The target is a YdhG-like domain-containing protein from Chitinophagaceae.

Target sequence: MALSKHIHNPESVTAFIQNLAPEFALLITAVRQTILNADPRIGEHIKWNAPSFFYIGALPAFDAKTYQRDLLVIHTQKDIALLIFPTGDRIPDSRGILEGNYTDGRRMITIHNMQELQEKAKDLQALIQLWIQEITAKL

Starting antibody Fv, VH then VL, each chain numbered sequentially from 1: VH: EVQLVESGGGLIQPGGSLRLSCAASGLKLPLNDLSWVRQAPGKGLEWVSVLQLVFGEYYAGSVKGRFTISRDNSKNTLYLQMNSLRAEDTAVYYCARLRGNSTFNVWGQGTTVTVSS VL: DIQMTQSPSSLSASVGDRVTITCRASQSVSVAVNWYQQKPGKAPKLLIYAADFLGSGVPSRFSGSGSGTDFTLTISSLQPEDFATYYCQQVGRYSGITFGPGTKVDIK

The predicted pose of the binder on its target:
């Protein structure tokens, strides 16, 4: 079983954001910082052609197709921040902020503007902290 | 490559005011969180203030109400307005980039503030 | 605020020695601790983040460990360029950042 290799690369994410329209770059940067500030073990890189966030610590070997290391990707089409959690169905969502009911386990959070981010930021960070607890529970 | 250059330090009397500047290159404000960290002579590091994109400005208790952090995006510059200065504010003041998880990964060279009669 | 202490406050060591510096938080901070190196007259440089991850370009002789309240920075084989002061820092969310008082490592 091969371990998926993720390398923390904030410069690639910065370069991606610098190519966006200024007001949208501001929103995506704010979302980026909100995610990174949830836990010090969150890294970032470009995956799926977009800013993607993952657990940087050691994990047992796993099938890369299960996305056990991947937290979320920010899909940036149509000037909205669509946060896609590949294993979102594994996260206890007591506040009900995750969207979708896909059978492959993916879930989403849609953020249209800075006001919406400010309203959701603490719940997003709490969700991420629960994800970290879930993936590190057996270490 | 990211560089931070502080300026505006000097000698000032207690009760006086001083404004520090941190000119940034290789990054763009407001897309980066910047912070002030100080070090009194012969002493350790003390966080002073941070200006964050999402959550705004925060201050250490020792300076709250006296210091104001701000930025000018067109000049790509961070500021620290220091009012009601006290002898204990004497320090080298560093500007530092704050990355996720409150990690100071880029620092300027510092500017010295001396508060003395 | 979370208070940080460091031990020892200073130490003398020779090139090639294994050096261990400890840091204690007044309450649990999980793995939210960073380490910095500062040489005289210079700005600090990041060594370790999140308790045990090496900063960019940091030599592998540096390592960190710990969780909760007790944290350790280790230099496996001290080099001439490692004589400096080392600070731990706990990570507060958006506020409450505090540094330890520092540990000075001097040439024996």
């Amino acid at each position: 079983m091969a371990l998926s290799k993720h390398i923390h690369n904030p410069e690639s994410v910065t370069a991606f954001i610098q190519n966006l329209a200024p007001e949208f770059a501001l929103l995506i940067t704010a979302v980026r910082q909100t995610i990174l500030n949830a836990d010090p073990r969150i890294g970032e890189h470009i995956k799926w052609n977009a800013p993607s966030f993952f657990y940087i610590g050691a994990l047992p070997a796993f099938d890369a197709k299960t996305y056990q290391r991947d937290l979320l990707v920010i899909h940036t089409q149509k000037d909205i921040a669509l946060l896609i959690f590949p294993t979102g169905d594994r996260i206890p969502d007591s506040r009900g902020i995750l969207e979708g009911n896909y059978t492959d386990g993916r879930r989403m959070i849609t953020i249209h503007n800075m006001q919406e981010l400010q309203e959701k930021a603490k719940d997003l960070q709490a969700l991420i902290q629960l994800w970290i607890q879930e993936i590190t529970a057996k270490l | 490559e990211v560089q931070l250059v502080e300026s505006g330090g000097g000698l000032i009397q207690p009760g006086g005011s001083l404004r520090l500047s941190c000119a940034a290159s290789g990054l763009k404000l407001p897309l980066n969180d910047l912070s002030w960290v100080r070090q009194a002579p012969g002493k350790g590091l003390e966080w002073v203030s941070v200006l964050q994109l999402v959550f705004g400005e925060y201050y250490a208790g020792s300076v709250k109400g006296r210091f104001t952090i701000s930025r000018d995006n067109s000049k790509n510059t961070l500021y620290l307005q220091m009012n009601s200065l006290r002898a204990e504010d004497t320090a080298v003041y560093y500007c530092a980039r704050l990355r996720g998880n409150s990690t100071f990964n880029v620092w300027g060279q510092g500017t010295t503030v001396t508060v003395s009669s | 605020d979370i208070q940080m202490t460091q031990s020892p406050s200073s130490l003398s060591a020779s090139v090639g020695d294994r050096v261990t510096i400890t840091c204690r938080a007044s309450q649990s901070v999980s793995v939210a601790v960073n380490w910095y190196q500062q040489k005289p007259g210079k700005a600090p440089k990041l060594l370790i983040y999140a308790a045990d991850f090496l900063g960019s370009g940091v030599p592998s002789r540096f390592s960190g460990s710990g969780s909760g309240t007790d944290f350790t920075l280790t230099i496996s084989s001290l080099q001439p360029e490692d004589f400096a002061t080392y600070y731990c820092q706990q990570v507060g969310r958006y506020s409450g950042i505090t540094f330890g008082p520092g540990t000075k490592v001097d040439i024996k």

The structures here are computed, and the effect of each sequence change is inferred from how favorably a structure prediction model judges the interface; nothing was measured.

The first design makes one swap in CDR-L2, VL F53R. In the starting Fv, which serves as the first reference, F53 lies against the target's I56 and G57, in a loop. The swap trades a flat, aromatic side chain for a long, positively charged one. Predicted binding is far weaker, and the reference stays as it is. R53 has no contact the model is sure of. A likely reason is that a charged group is a poor replacement for an aromatic ring beside I56, with the target's own positive R41 close by.

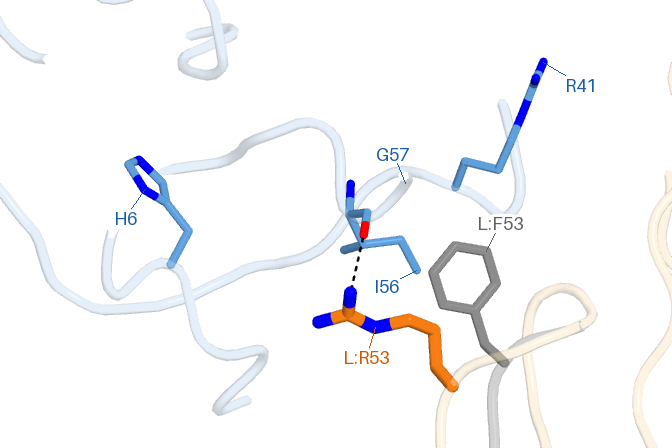
Close-up of VL F53R, with the old side chain in gray, the new one in orange and the target's H6, R41, I56 and G57 in blue. The close-ups each come from a single predicted structure, whose polar contacts are dashed; the text counts only contacts that most of the models share.

The next design turns to CDR-H3 with VH R99K. R99 sits near the target's R32, so two positive charges face each other. Lysine keeps the charge but changes the shape of the group that carries it. Predicted affinity is lower, and the reference is kept. K99 settles into no reliable position. The swap leaves the like charges in place, which may be why it brings no relief, though this doesn't explain why it does worse than arginine.

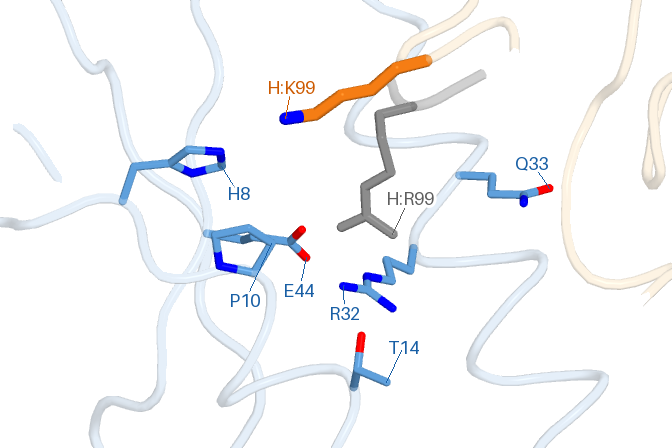
Close-up of VH R99K near the target's H8, P10, T14, R32, Q33 and E44.

One position along CDR-H3, the third design makes VH G100L. G100 has no side chain, and it lightly touches the target's Q33, L36 and N37. Leucine adds a bulky, greasy group at this spot. The swap is predicted to destabilize the complex, so the reference does not change. The model cannot place L100 with confidence. The added bulk probably has no comfortable space so close to the target.

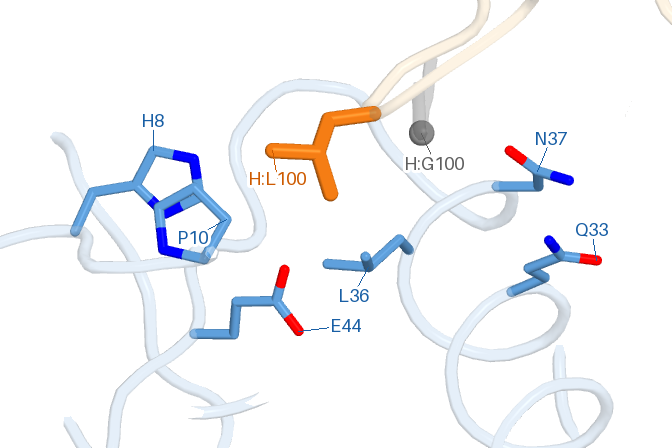
Close-up of VH G100L near the target's H8, P10, Q33, L36, N37 and E44.

In CDR-H1, the fourth design carries VH L31M. L31 rests on the target's L26 and T29, on a helix. Methionine is also nonpolar, but longer and more flexible. Predicted binding is stronger, and this design becomes the new reference. M31 still covers L26 and T29 and now reaches A25 as well, while its backbone forms an H-bond to the target's Q33. Elsewhere, VH F55 comes to rest on the target's Q125. The longer side chain plausibly suits this helical surface better.

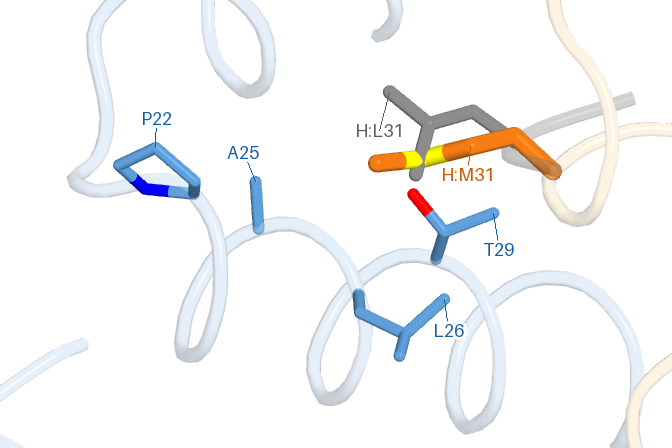
Close-up of VH L31M over the target's P22, A25, L26 and T29.

The neighboring residue changes in the fifth design, VH P30V. P30 has only a slight contact with the target's L26. The swap exchanges a rigid ring for a small branched side chain, both nonpolar. It is predicted to be harmless, with affinity about the same, and it is not carried forward. V30 touches L26 just as lightly. New contacts do appear elsewhere: VH D33 forms an H-bond to the target's N37, VH V54 meets Q118 and VL R93 meets Q129. None of this shifts the prediction noticeably, and the contacts don't say why.

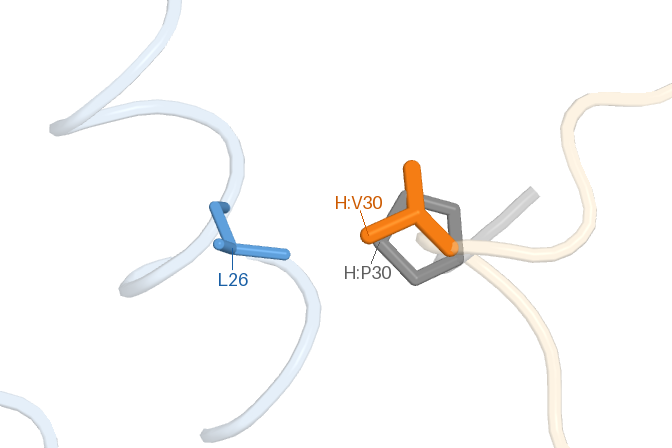
Close-up of VH P30V beside the target's L26.

The sixth design makes two swaps together, VH R99T in CDR-H3 and VL R93L in CDR-L3. R99 is the arginine facing the target's R32, and R93 has no steady contact with the target. Both swaps remove a positive charge. The pair is expected to enhance affinity, and both swaps enter the reference. T99 makes no lasting contact, L93 grazes the target's N37 and A38, and the side chain of VH N101 now forms an H-bond to the backbone of I42. Less repulsion near R32 would fit the result, but the swaps were made together, so neither can claim the credit.

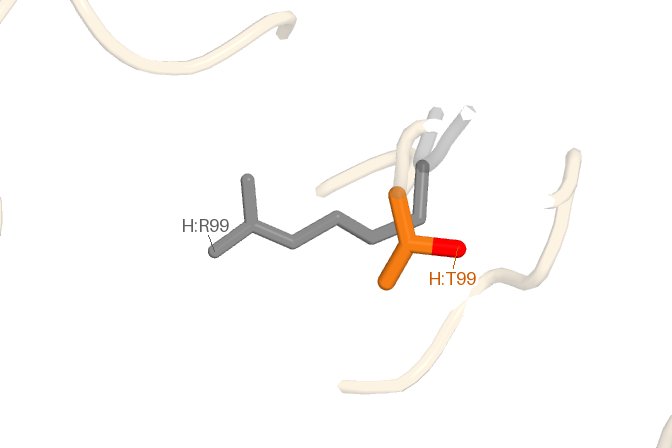
Close-up of VH R99T, with no target residue close enough to be drawn.

Next to that new leucine, the seventh design makes VL Y94I. In the reference, Y94 lightly touches the target's K122, on a helix. Isoleucine is smaller, and has neither the ring nor the hydroxyl group. Predicted binding barely changes, and the reference stands. I94 keeps no steady contact with the target. Since the contact given up was slight, a small effect is unsurprising.

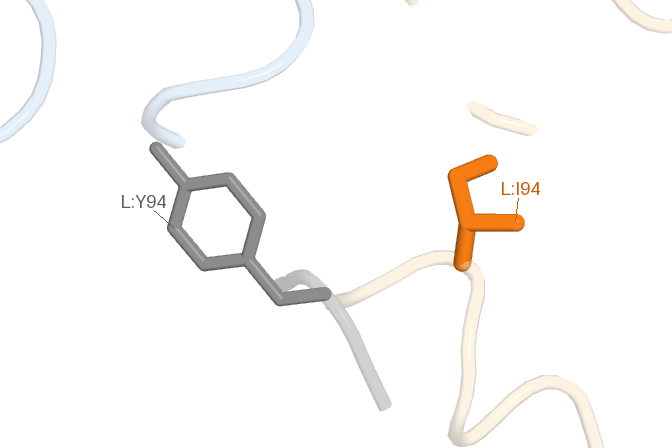
Close-up of VL Y94I, the old binder laid onto the new pose, with no target residue close enough to be drawn.

VH P30V returns in the eighth design, now on a reference that holds M31, T99 and L93. P30 still touches the target's L26 only lightly. The swap is again predicted to be harmless, and again it is not kept. V30 meets L26 as faintly as proline did. With so little contact before or after, this edge of CDR-H1 seems tolerant of either nonpolar residue.

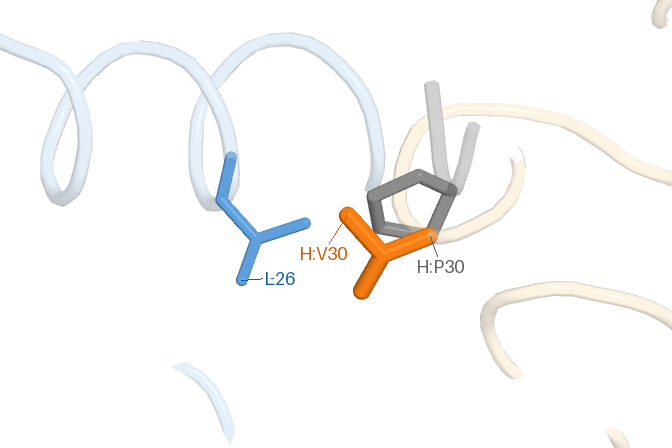
Close-up of VH P30V beside the target's L26, on the later reference.

The ninth design combines VH F55S in CDR-H2 with VH G100I in CDR-H3. F55 lies on the target's A121, and G100 shares a backbone-to-backbone H-bond with N37. One swap shrinks a large aromatic residue to a small polar one; the other puts a branched side chain where there was none. The pair is predicted to be very harmful, and the reference is unchanged. Neither new residue has a trustworthy placement. Losing the ring and crowding the glycine could each contribute, but this design cannot separate them.

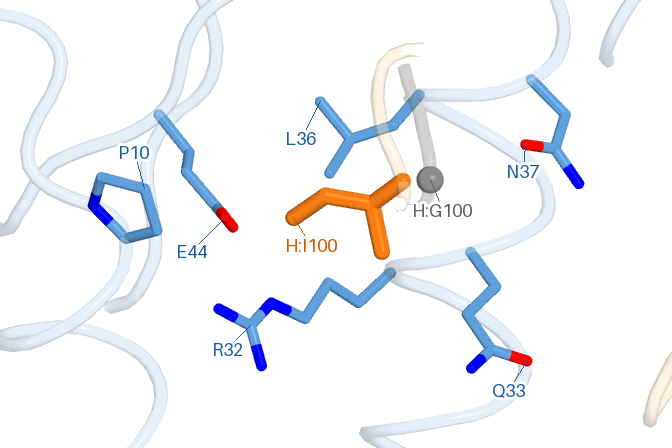
Close-up of VH G100I near the target's P10, R32, Q33, L36, N37 and E44.

A milder change at the same CDR-H2 position follows in the tenth design, VH F55L. F55 again rests on the target's A121. Leucine stays nonpolar but is smaller and has no aromatic ring. The swap is expected to reduce affinity, so phenylalanine remains in the reference. L55 still covers A121, and VH V54 gains a contact with Q118. Greasiness alone therefore seems not to be enough here; the size or flatness of the ring probably matters too.

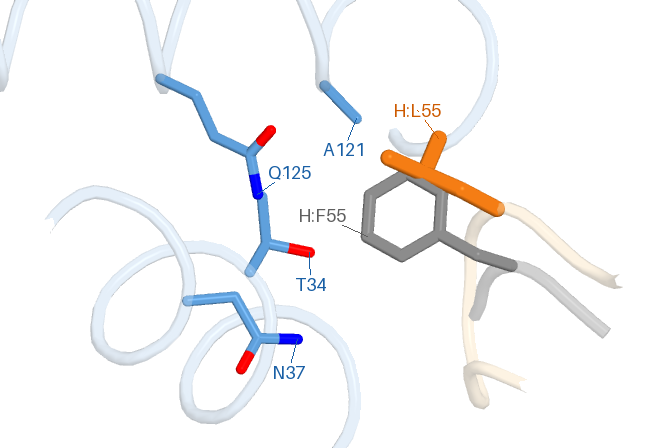
Close-up of VH F55L near the target's T34, N37, A121 and Q125.

The eleventh design moves to CDR-L1 with VL S30D. S30 has no steady contact with the target, but the positively charged R41 is within reach of a longer, acidic side chain. Predicted affinity is about the same, and the swap is not adopted. D30 does form a salt bridge with R41, along with an H-bond to the target's Y55. On paper these look like gains, and the contacts don't reveal what offsets them. A new polar contact is not automatically a better prediction.

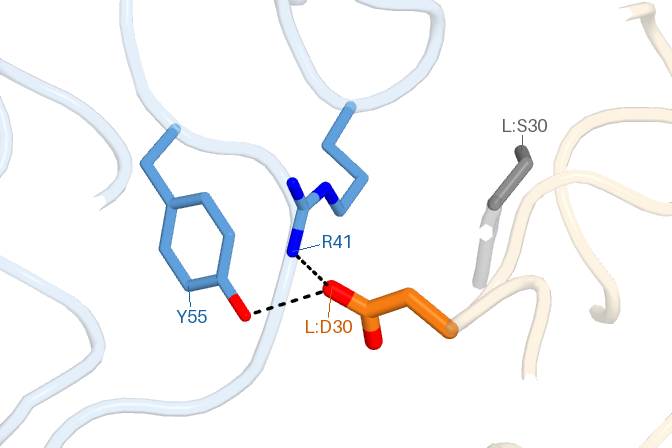
Close-up of VL S30D, the old binder laid onto the new pose, with the target's R41 and Y55.

Also in CDR-L1, the twelfth design makes VL A32W. A32 is small and sits against the target's P40, in a loop. Tryptophan replaces its single methyl group with the largest aromatic side chain. The swap is predicted to stabilize the complex, and W32 joins the reference. It spreads across A38, D39 and P40. A broad aromatic surface against a proline and its neighbors is a plausible source of the gain.

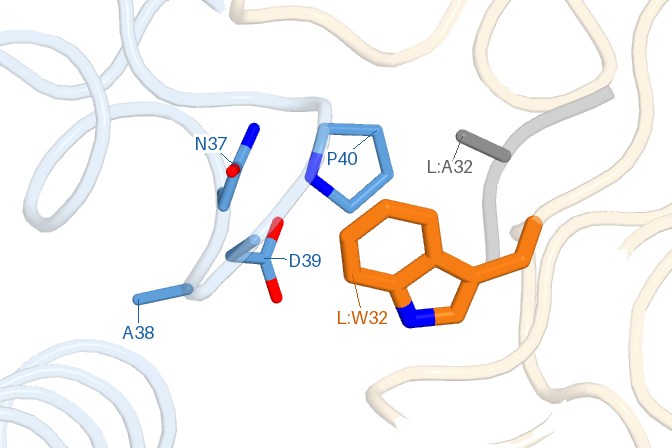
Close-up of VL A32W against the target's N37, A38, D39 and P40.

The thirteenth design pairs VH D33E in CDR-H1 with VL V31S in CDR-L1. D33 lightly touches the target's Q33, while V31 lies on P40 and R41. The first swap lengthens an acidic side chain; the second replaces a nonpolar one with a small polar one. Predicted binding is weaker, and neither swap is kept. E33 makes fuller contact with Q33, but S31 keeps only R41, and the backbone H-bond from VH G100 to N37 disappears. The poorer cover over P40 may be to blame, though the pair alone cannot show it.

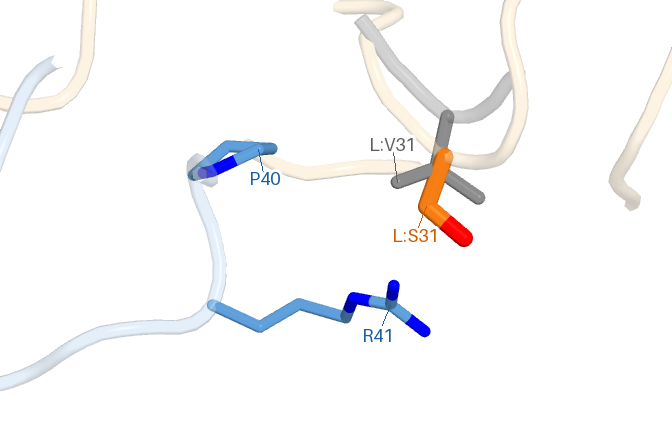
Close-up of VL V31S, from the paired design, near the target's P40 and R41.

The fourteenth design tests VL V31S by itself. The starting contacts are the same: V31 against the target's P40 and R41. The swap alone is predicted to be harmful, and valine stays in the reference. S31 only brushes P40 and R41, even though VH G100 and N37 here share a backbone-to-backbone H-bond. Serine is smaller and more polar than valine, so it likely covers this patch less well. The previous design's loss thus needs no contribution from D33E, whose own effect remains unknown.

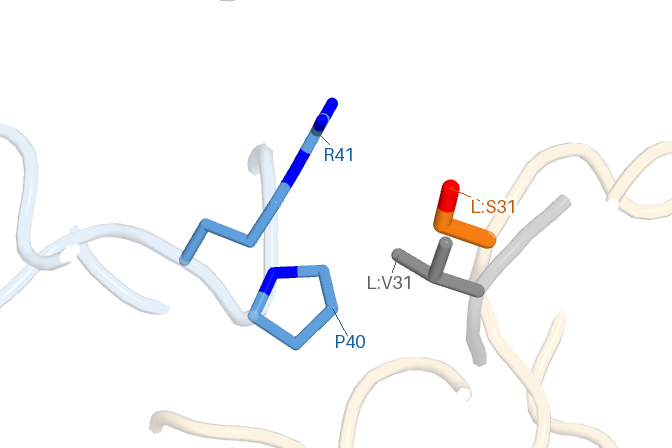
Close-up of VL V31S, made alone, near the target's P40 and R41.

Back in CDR-H3, the fifteenth design makes VH N101D. The side chain of N101 forms H-bonds to the target's H8 and to the backbone of I42. Aspartate is almost the same size, but carries a negative charge in place of a neutral amide. Predicted affinity is far lower, and asparagine is retained. D101 keeps the H-bond to H8 but not the one to I42, and the backbone H-bond from VH G100 to N37 is gone too. The amide appears to suit this polar spot in a way the acid cannot match.

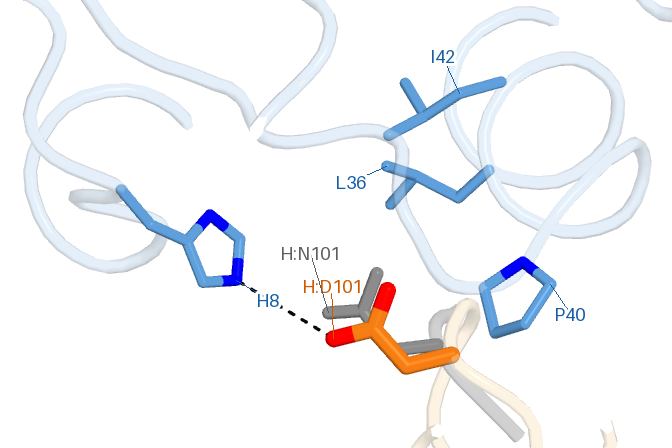
Close-up of VH N101D near the target's H8, L36, P40 and I42.

The sixteenth design joins VL V31S to VL F53S in CDR-L2. V31 covers the target's P40 and R41, and F53 covers R41, I56 and G57. Both swaps put a small polar residue in place of a nonpolar one. The pair is predicted to destabilize the complex, and the reference is left alone. S31 holds on to R41 only, S53 just grazes I56, and the backbone H-bond from VH G100 to N37 is lost. Reduced nonpolar cover fits the result. V31S is already predicted to be harmful alone, so the share due to F53S stays open.

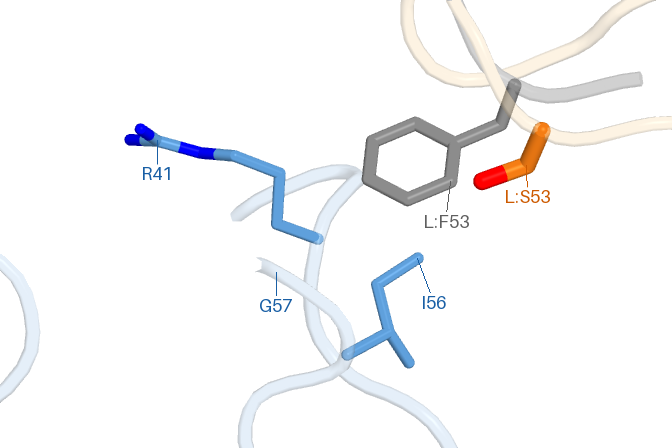
Close-up of VL F53S near the target's R41, I56 and G57.

The best design is therefore the reference reached with VL A32W. It carries four swaps from the start, VH L31M, VH R99T, VL R93L and VL A32W, and its predicted binding is far stronger than that of the starting Fv. The model is only moderately confident in its interface, and whether it really binds is unknown.

Final sequence, VH then VL: VH: EVQLVESGGGLIQPGGSLRLSCAASGLKLPMNDLSWVRQAPGKGLEWVSVLQLVFGEYYAGSVKGRFTISRDNSKNTLYLQMNSLRAEDTAVYYCARLTGNSTFNVWGQGTTVTVSS VL: DIQMTQSPSSLSASVGDRVTITCRASQSVSVWVNWYQQKPGKAPKLLIYAADFLGSGVPSRFSGSGSGTDFTLTISSLQPEDFATYYCQQVGLYSGITFGPGTKVDIK

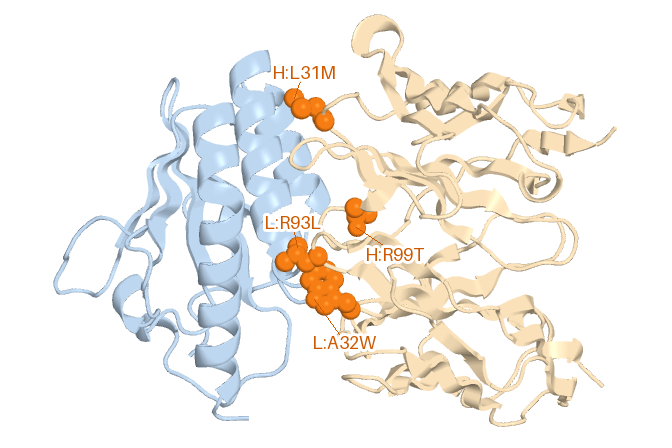
The whole final complex, target in pale blue and binder in pale orange, with the side chains that differ from the start as orange spheres.

What does this target want from a binder? Over the helix around A25, L26 and T29, the predictions favor a long, flexible nonpolar side chain at VH 31, where methionine does better than leucine. At VH 55, beside A121, they favor phenylalanine: leucine is weaker, and serine appears only in a much weaker pair.

Around P40 and R41, they favor nonpolar cover from the light chain, with tryptophan at VL 32 and valine rather than serine at VL 31. Beside I56 and G57, VL 53 should stay aromatic; arginine is predicted to be much worse, while serine was tried only alongside another harmful swap.

In CDR-H3, the predictions favor keeping N101 for its H-bonds to H8 and the I42 backbone, and keeping G100 free of a side chain. Leucine there is harmful alone, and isoleucine fares badly in a pair. Near R32, it seems wise to avoid positive charge at VH 99, although threonine's benefit was seen only together with VL R93L.

Some positions matter less. VH 30 accepts proline or valine, VL 94 accepts tyrosine or isoleucine, and an acid at VL 30 gains nothing overall despite its salt bridge to R41. The broader lesson is to protect the nonpolar contacts and the few well-placed H-bonds first, and not to count on an added charge to improve the prediction.